Substitutions in a nanobody directed at an Empedobacter lipocalin-like protein

The target is a lipocalin-like domain-containing protein from Empedobacter, possibly a single domain of it. The site lies mainly on strands, which present His30, Asn32, Asn37, Tyr39, Asp41, Phe76, Lys93 and Leu95, with Asp55, Glu56 and Thr97 among the contributing loop residues. All structures and outcomes here come from computation, not from experiment.

Target sequence: MVLGSFVVTNAQTESETLNWLQENKPTLDHVNCQAYNLYGDYFEITDDYVKLYNDEKQYCKIYWKDVTKVTTEDNFFYLISNKKVDDKNVQLKMLITNTPARESFVNALRHMVDLKTTIAKSKLF

Starting nanobody sequence: QVQLQESGGGLVQAGGSLRLSCAASGSSVEDNSVTWYRQAPGKQREWVATMFPHGITDYASSVEGRFTLSRDNAKNTVYLQMNSLKPEDTAVYYCNLKKDGKRYWGQGTQVTVSS

The two are predicted to dock like this:
Amino acid sequence: MVLGSFVVTNAQTESETLNWLQENKPTLDHVNCQAYNLYGDYFEITDDYVKLYNDEKQYCKIYWKDVTKVTTEDNFFYLISNKKVDDKNVQLKMLITNTPARESFVNALRHMVDLKTTIAKSKLF
Amino acid sequence: QVQLQESGGGLVQAGGSLRLSCAASGSSVEDNSVTWYRQAPGKQREWVATMFPHGITDYASSVEGRFTLSRDNAKNTVYLQMNSLKPEDTAVYYCNLKKDGKRYWGQGTQVTVSS
């Protein structure tokens, strides 16, 4: 596993950010989906969504366009969507215990959300 | 090889408590994630709680505040203290240990909560 630094710049594209996230997925120690109590072994990241799933065909999918924020709490960080199940936001709770790796992953997620939100706003019209 | 043995299950009245044990051999509970799952008849397996290396813990929302993980490294054992049990907690509880991307499962222990 290679830990990469992610520094947000104006030159980083959606494709570069997506590739970084794909390469750095192994630094995740844990991912679960809060609204479904889903603990998944497989984490798929695409240009449209992130998807957490397991061998029992349970899954949780969050589209980038629906993400409202990325927050942190101790060693955990959250990808929070505006979609709800039973009045709870569908969100991923992620753990990276290595602090530099966590900070880089959070930065990359925030950058991806910013890119997708900015593009979505420009195309509303 | 990594082997896991759950124990501590049984029959208990609602509101009661049980402590489950997950004893591991062939790998360290201190260095690897140990997770509790449960499965009731006719339902999908549900994540319950995970003990991560360095003592970090996380719980499913349905059990948070009622269930508590602990670990005894000398006995290479993770415990799940289950308080304020409800009939919906009835299930076979499994522990597993994740090492090098692979999960090793125990045989399970039955927990039955009567109303």
């Amino acid at each position: 596993m290679v830990l990469g630094s992610f520094v947000v710049t104006n030159a980083q594209t959606e494709s570069e950010t997506l590739n970084w996230l794909q390469e750095n997925k192994p630094t995740l120690d844990h991912v679960n989906c809060q609204a479904y109590n889903l603990y998944g072994d497989y984490f798929e990241i695409t240009d449209d969504y992130v998807k957490l799933y397991n061998d029992e065909k349970q899954y949780c999918k969050i589209y980038w366009k629906d993400v409202t924020k990325v927050t942190t709490e101790d060693n955990f960080f959250y990808l929070i969507s505006n979609k709800k199940v039973d009045d709870k936001n569908v969100q991923l709770k992620m753990l990276i215990t290595n602090t530099p790796a966590r900070e880089s992953f959070v930065n990359a997620l925030r950058h991806m959300v910013d890119l997708k939100t900015t593009i979505a706003k420009s195309k509303l019209f | 090889q990594v082997q896991l043995q759950e124990s501590g299950g049984g029959l208990v009245q609602a509101g009661g408590s049980l402590r489950l044990s997950c004893a591991a051999s062939g790998s360290s509970v201190e260095d690897n994630s140990v997770t509790w799952y449960r499965q009731a008849p006719g339902k999908q397996r549900e994540w319950v709680a995970t003990m991560f290396p360095h003592g970090i813990t996380d719980y499913a929302s349905s059990v948070e505040g009622r269930f508590t993980l602990s670990r005894d490294n000398a006995k290479n054992t993770v415990y799940l203290q289950m308080n304020s049990l409800k009939p919906e907690d009835t299930a076979v509880y499994y522990c597993n240990l994740k090492k090098d991307g692979k999960r090793y499962w125990g045989q399970g222990t039955q927990v039955t909560v009567s109303s």

Residues are numbered sequentially along each chain, without an antibody numbering scheme. The 115-residue binder initially meets the target through its framework, through Phe52, Ile56 and Asp58 in CDR2, and through Arg103 in CDR3. Each candidate is made from and compared with the working design, the best one so far.

The first candidate, I56L with R103I, is predicted to weaken binding. In the starting design, binder Ile56 rests on target Phe76 and Leu95, while binder Arg103 lies against target Tyr39 and forms a salt bridge with Asp41. The candidate cannot be placed reliably on the target. Isoleucine cannot pair with a carboxylate, which may contribute.

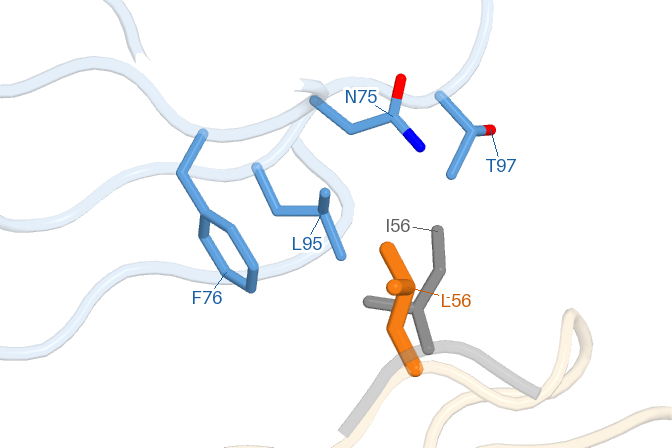
I56L is shown with target Asn75, Phe76, Leu95 and Thr97, with the old side chain gray, the new one orange and target residues blue. These views use one predicted model apiece and draw its polar contacts as dashes; the text counts only contacts that most of the models share.

T50A with D58S, both in CDR2, leaves predicted affinity about the same. Binder Thr50 only grazes target Tyr39, so alanine gives up little. Binder Ser58 loses the aspartate's hydrogen bond to target Asn32 and salt bridge with Lys93, but hydrogen-bonds to that lysine and still touches Phe76. A small polar group apparently suffices in this combination.

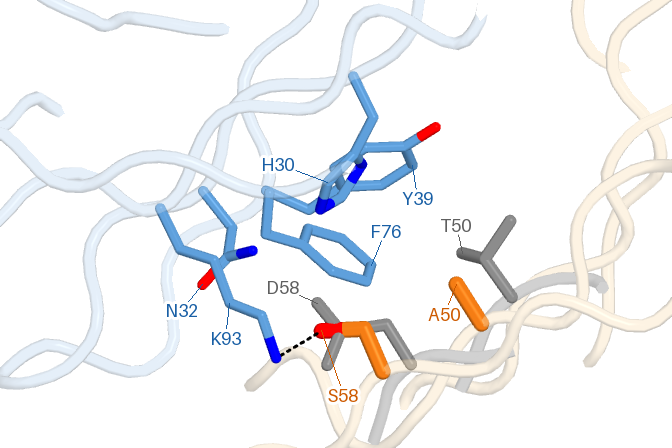
D58S and T50A are shown with target His30, Asn32, Tyr39, Phe76 and Lys93.

D58L with R103V is a much poorer predicted binder. No dependable binding orientation emerges. Both new side chains are hydrocarbons, so neither can maintain the salt bridges to target Lys93 and Asp41, a plausible cause of the decline.

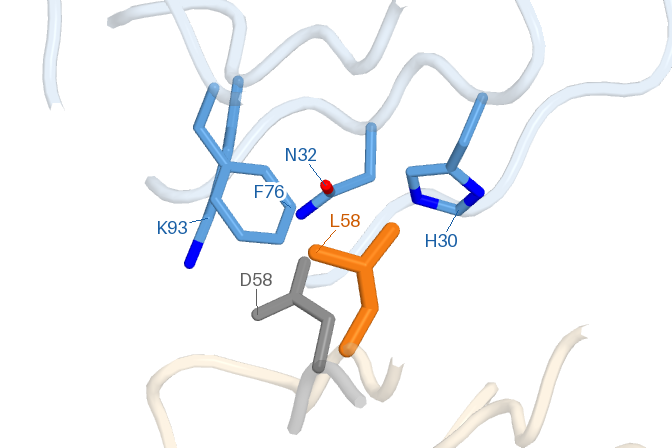
D58L is shown with target His30, Asn32, Phe76 and Lys93.

T35S in CDR1 has little effect on predicted binding. Threonine and serine both just brush target Tyr39, so the deleted methyl group seems to contribute little.

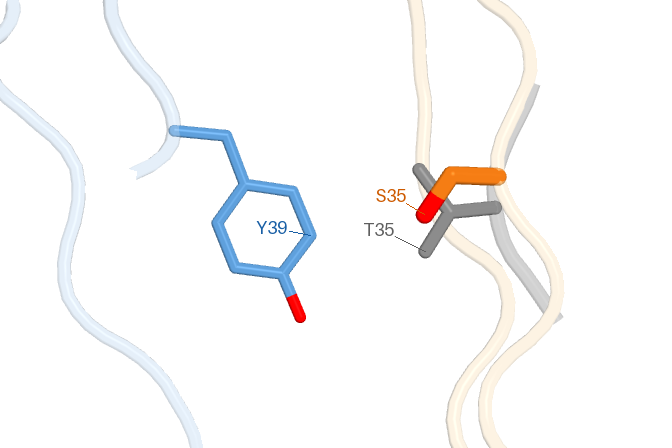
T35S is shown with target Tyr39.

Combining D58A and R103I is predicted to impair binding. The modelled complex is again uncertain. Alanine has no polar group for target Asn32 or Lys93, and isoleucine has none for Asp41, but their separate effects cannot be resolved.

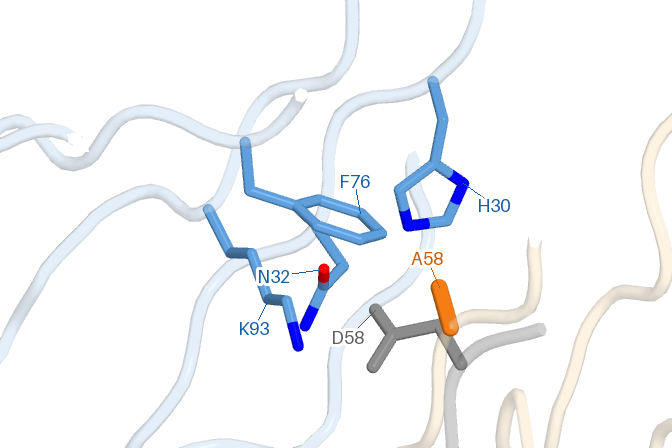
D58A is shown with target His30, Asn32, Phe76 and Lys93.

With K99R in CDR3, predicted affinity is essentially unchanged. Neither side chain contacts the target consistently, and the charge is conserved. The starting sequence remains the working design.

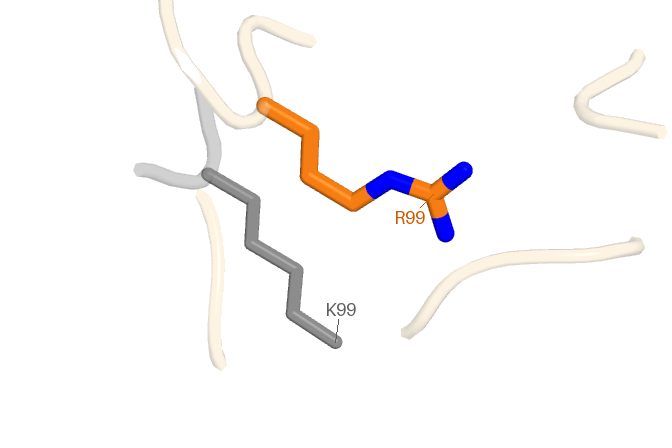
K99R is shown with no target residue near enough to be drawn.

F52I is predicted to strengthen binding. Like the phenylalanine, binder Ile52 packs against target His30 and Leu95, and binder Thr50 now reaches His30 too. The smaller, branched side chain may let CDR2 settle more closely while keeping its hydrophobic contact. F52I enters the working design.

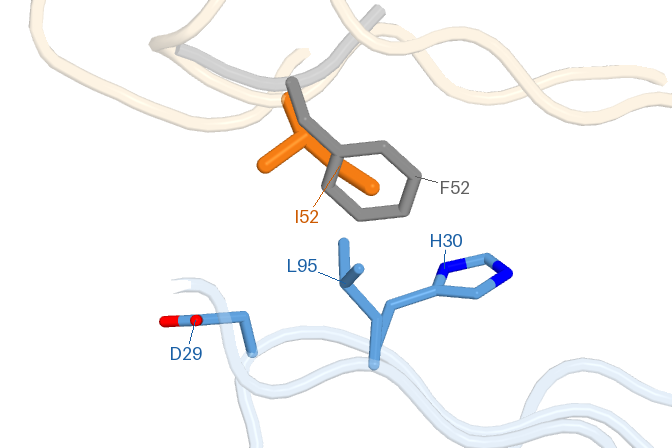
F52I is shown with target Asp29, His30 and Leu95.

The combination of T50V, I52L and I56L is a comparable predicted binder. Binder Val50 contacts target Tyr39 instead of His30, Leu52 keeps His30 but loses Leu95, and Leu56 keeps Leu95 but loses Phe76. Binder Ser62 gains a hydrogen bond to target Asn37, perhaps compensating. Because I56L is tolerated here, R103I is the likelier liability in the first candidate.

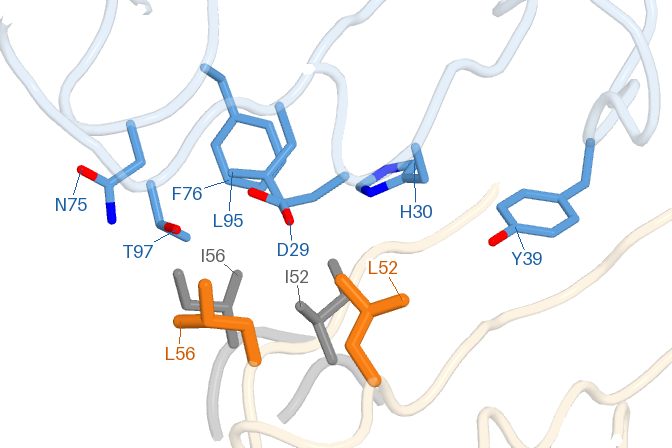
I52L and I56L are shown with target residues including His30, Phe76 and Leu95.

For T57G, D58E and R103E together, predicted affinity is far lower. No reliable complex is obtained. Binder Glu103 would set a negative charge beside target Asp41, and Glu58 lengthens a side chain that hydrogen-bonds to target His30 and Asn32. Binder Thr57 scarcely meets the target, but glycine could loosen CDR2. Any of these may contribute.

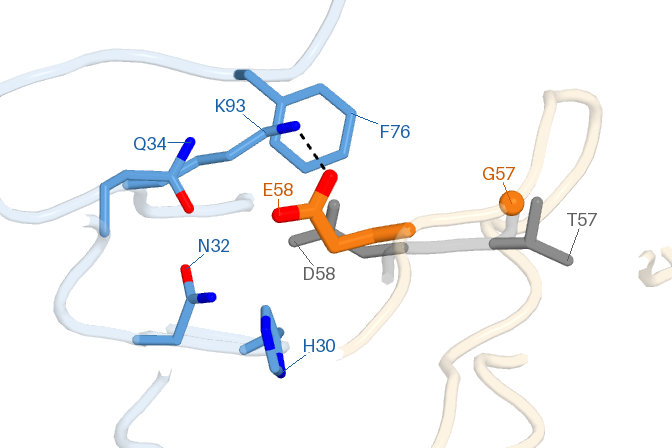
D58E and T57G are shown with target His30, Asn32, Gln34, Phe76 and Lys93.

R103H makes no appreciable difference to predicted binding. The arginine's contacts with target Tyr39 and salt bridge with Asp41 give way to a hydrogen bond and packing between the histidine and Asp41. A polar partner for this aspartate therefore seems adequate, even without a full charge.

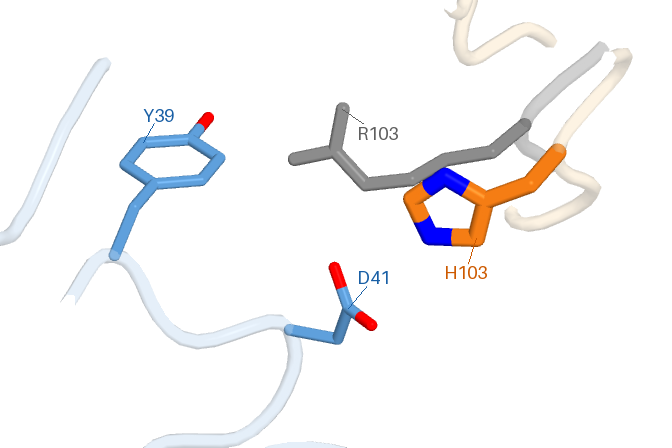
R103H is shown with target Tyr39 and Asp41.

T50S with I52G is predicted to weaken binding. Binder Ser50 touches target Tyr39 in place of His30, while Gly52 loses the isoleucine's packing on target His30 and Leu95. Removing that hydrophobic cover is the more likely cause, although the pair is not separated.

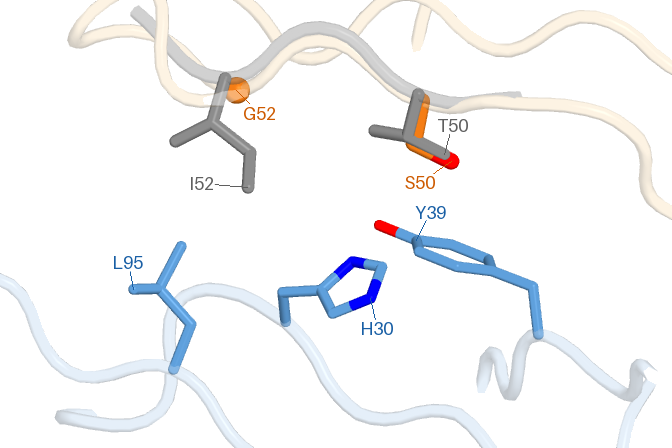
T50S and I52G are shown with target His30, Tyr39 and Leu95.

Predicted affinity holds roughly steady with T35H and R103N. Binder His35 packs against target Tyr39, which threonine hardly reaches, whereas binder Asn103 has no salt bridge and only skims target Asp41 and Asp55. Binder Gln44 also loses its hydrogen bond to the backbone of target Glu56. The added packing may offset these losses.

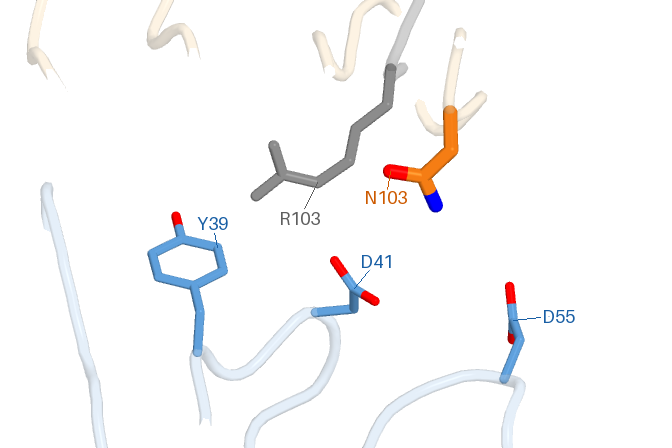
R103N is shown with target Tyr39, Asp41 and Asp55.

T50Y with I56L is a poorer predicted binder. Binder Tyr50 extends from target His30 to Leu95, and Leu56 adds target Asn75 to its contacts with Phe76 and Leu95. Despite these and new framework contacts, binder Asp58 loses its hydrogen bonds to target His30 and Asn32, and the Gln44 backbone bond to the target also goes. The bulky ring may displace the neighboring polar network.

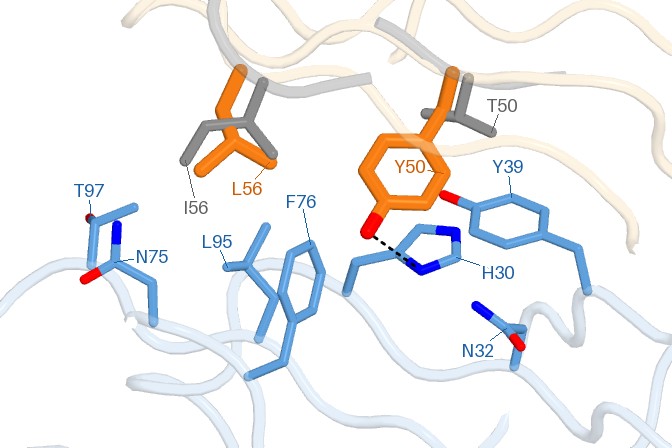
I56L and T50Y are shown with target residues including His30, Asn32, Phe76 and Leu95.

H54Q with R103K is predicted to improve binding. Binder Lys103 leaves target Tyr39 but forms salt bridges with both Asp41 and Asp55, where arginine pairs only with Asp41. In CDR2, Gln54 stays against target Thr97 without the histidine's hydrogen bond. Elsewhere, binder Ser62 bonds to target Asn37, while Ile52 leaves target His30. The added salt bridge is a plausible source of the gain, though lysine is not tested alone. Both substitutions join F52I in the working design.

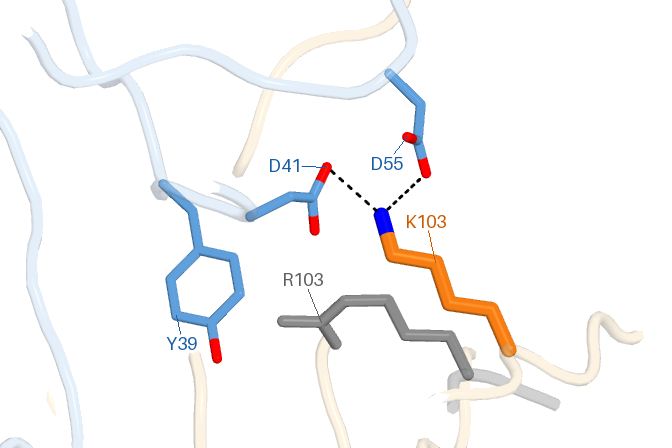
R103K is shown with target Tyr39, Asp41 and Asp55.

I52F, Q54F and K103R together are predicted to weaken binding greatly. Binder Phe52 touches target His30 as well as Leu95, but Phe54 has no lasting contact with Thr97, and Arg103 returns to target Tyr39 at the expense of the Asp55 salt bridge. Binder Asp58 also stops packing on target His30. Two of the substitutions reverse earlier ones, so the decline cannot be assigned to Phe54 alone.

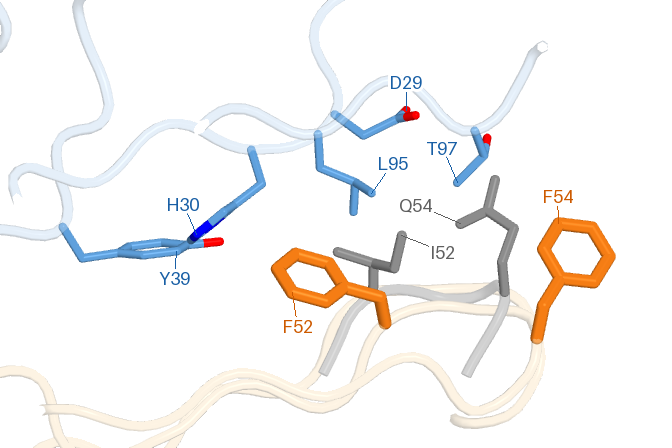
I52F and Q54F are shown with target Asp29, His30, Tyr39, Leu95 and Thr97.

D58H on its own gives a much lower predicted affinity. The histidine still lies against target His30 and Phe76, but the hydrogen bonds to His30 and Asn32 and the salt bridge with Lys93 disappear. Binder Lys103 also loses target Asp55. Since serine is tolerated alongside T50A, the problem is probably added bulk and the loss of any bond to Lys93, beyond the missing charge.

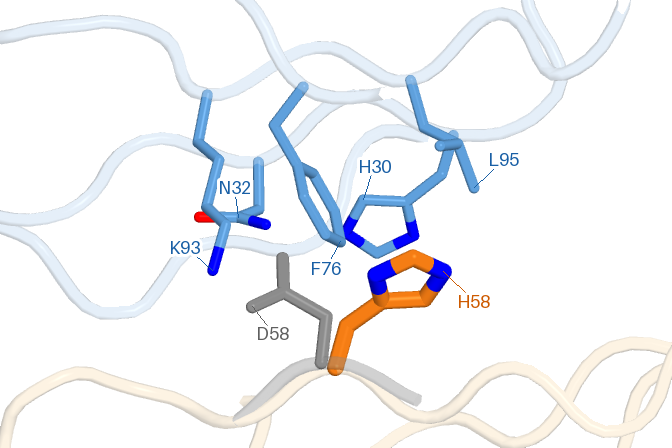
D58H is shown with target His30, Asn32, Phe76, Lys93 and Leu95.

A candidate carrying T50I, I56P and D58R is predicted to impair binding severely. Its position on the target is unresolved. Binder Arg58 would confront target Lys93 with a like charge, proline may distort the stretch of CDR2 that covers target Asn75, Phe76 and Leu95, and Ile50 adds bulk near target His30 and Tyr39. These explanations remain tentative.

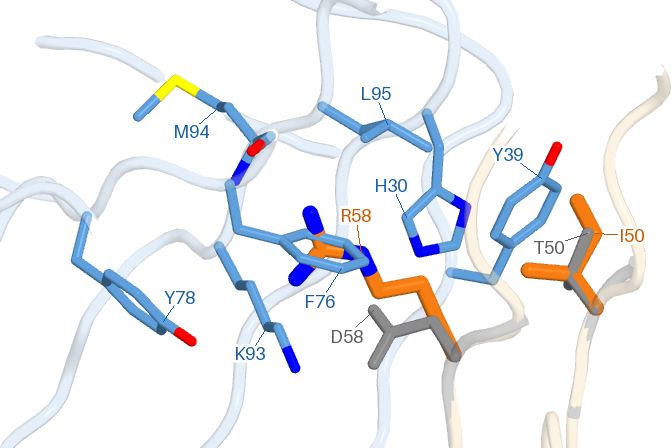
D58R and T50I are overlaid on the earlier design's pose, with target residues including His30, Tyr39, Phe76 and Lys93.

E30S, T35I and P53K together yield a better predicted binder. Binder Ile35 packs on target Tyr39, offering the ring more hydrocarbon surface than threonine does. Binder positions 30 and 53 make no consistent target contact before or after. However, binder Ile52 now meets target Asp29 and Gln54 hydrogen-bonds to target Thr97, while the Ser62 bond is lost. Replacing proline may let CDR2 adjust, but no single substitution can be credited. All three enter the working design.

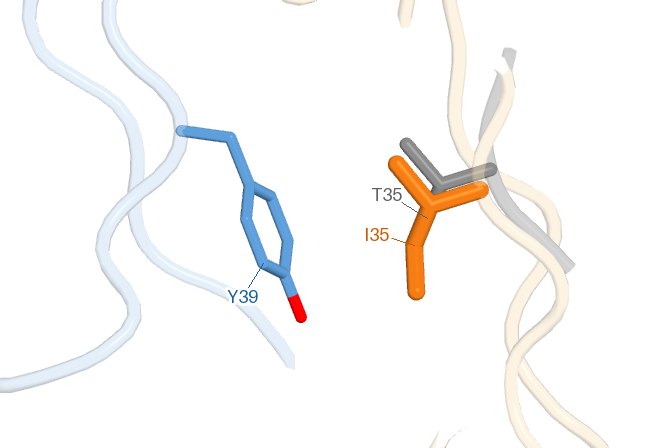
T35I is shown with target Tyr39.

With D58N and K103Y, predicted affinity is lower. Binder Asn58 hydrogen-bonds to target His30, Asn32 and Lys93, and binder Tyr103 to target Asp41, but the salt bridges at both positions are gone. Framework hydrogen bonds rearrange, and binder Thr50 leaves target Tyr39. Neutral hydrogen bonds apparently do not make up for these combined losses.

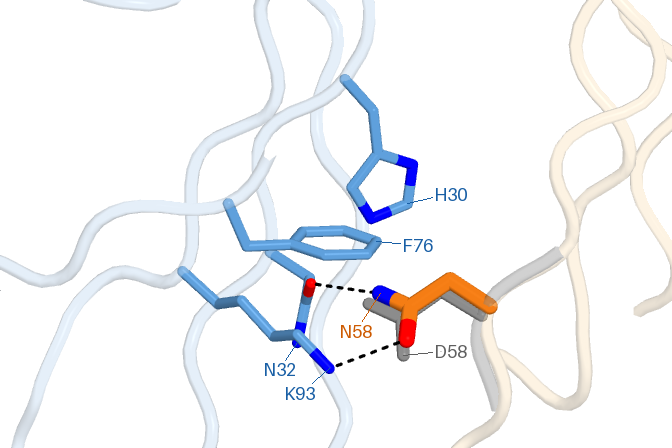
D58N is shown with target His30, Asn32, Phe76 and Lys93.

The best design overall carries E30S, T35I, F52I, P53K, H54Q and R103K. It is a far better predicted binder than the starting nanobody, and its interface is modelled with confidence.

Final sequence: QVQLQESGGGLVQAGGSLRLSCAASGSSVSDNSVIWYRQAPGKQREWVATMIKQGITDYASSVEGRFTLSRDNAKNTVYLQMNSLKPEDTAVYYCNLKKDGKKYWGQGTQVTVSS

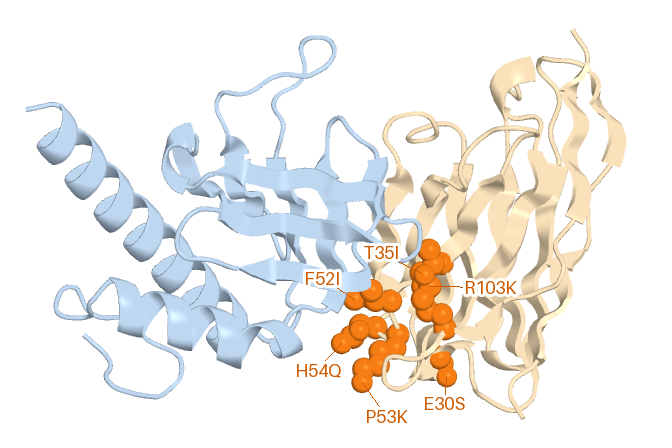
The final complex is shown with the target pale blue, the binder pale orange and the substituted side chains as orange spheres.

The predictions favor a binder with charged anchors and moderately sized hydrophobic side chains. Aspartate at binder position 58 serves target His30, Asn32 and Lys93 at once, while lysine at 103 pairs with target Asp41 and Asp55. Serine at 58 and histidine or asparagine at 103 are tolerated in the combinations tried. Isoleucines at 52 and 56 cover target Leu95, the latter also Phe76, with isoleucine preferred to phenylalanine at 52. The favored design also sets Ile35 against target Tyr39, Gln54 against Thr97 and a compact Thr50 between His30 and Tyr39. Its unchanged framework supplies Trp47 over target His30, Asn32, Asn37 and Tyr39, Arg45 against Glu56, and hydrogen bonds from Gln44 to target Gln58 and Ser61 to target Asn37.

The clearest substitution to avoid is histidine at binder position 58. On the evidence of combined substitutions, the predictions also disfavor hydrophobic or longer side chains there, aliphatic or acidic ones at 103, a large ring at 50, glycine at 52, and removing the charges at 58 and 103 together.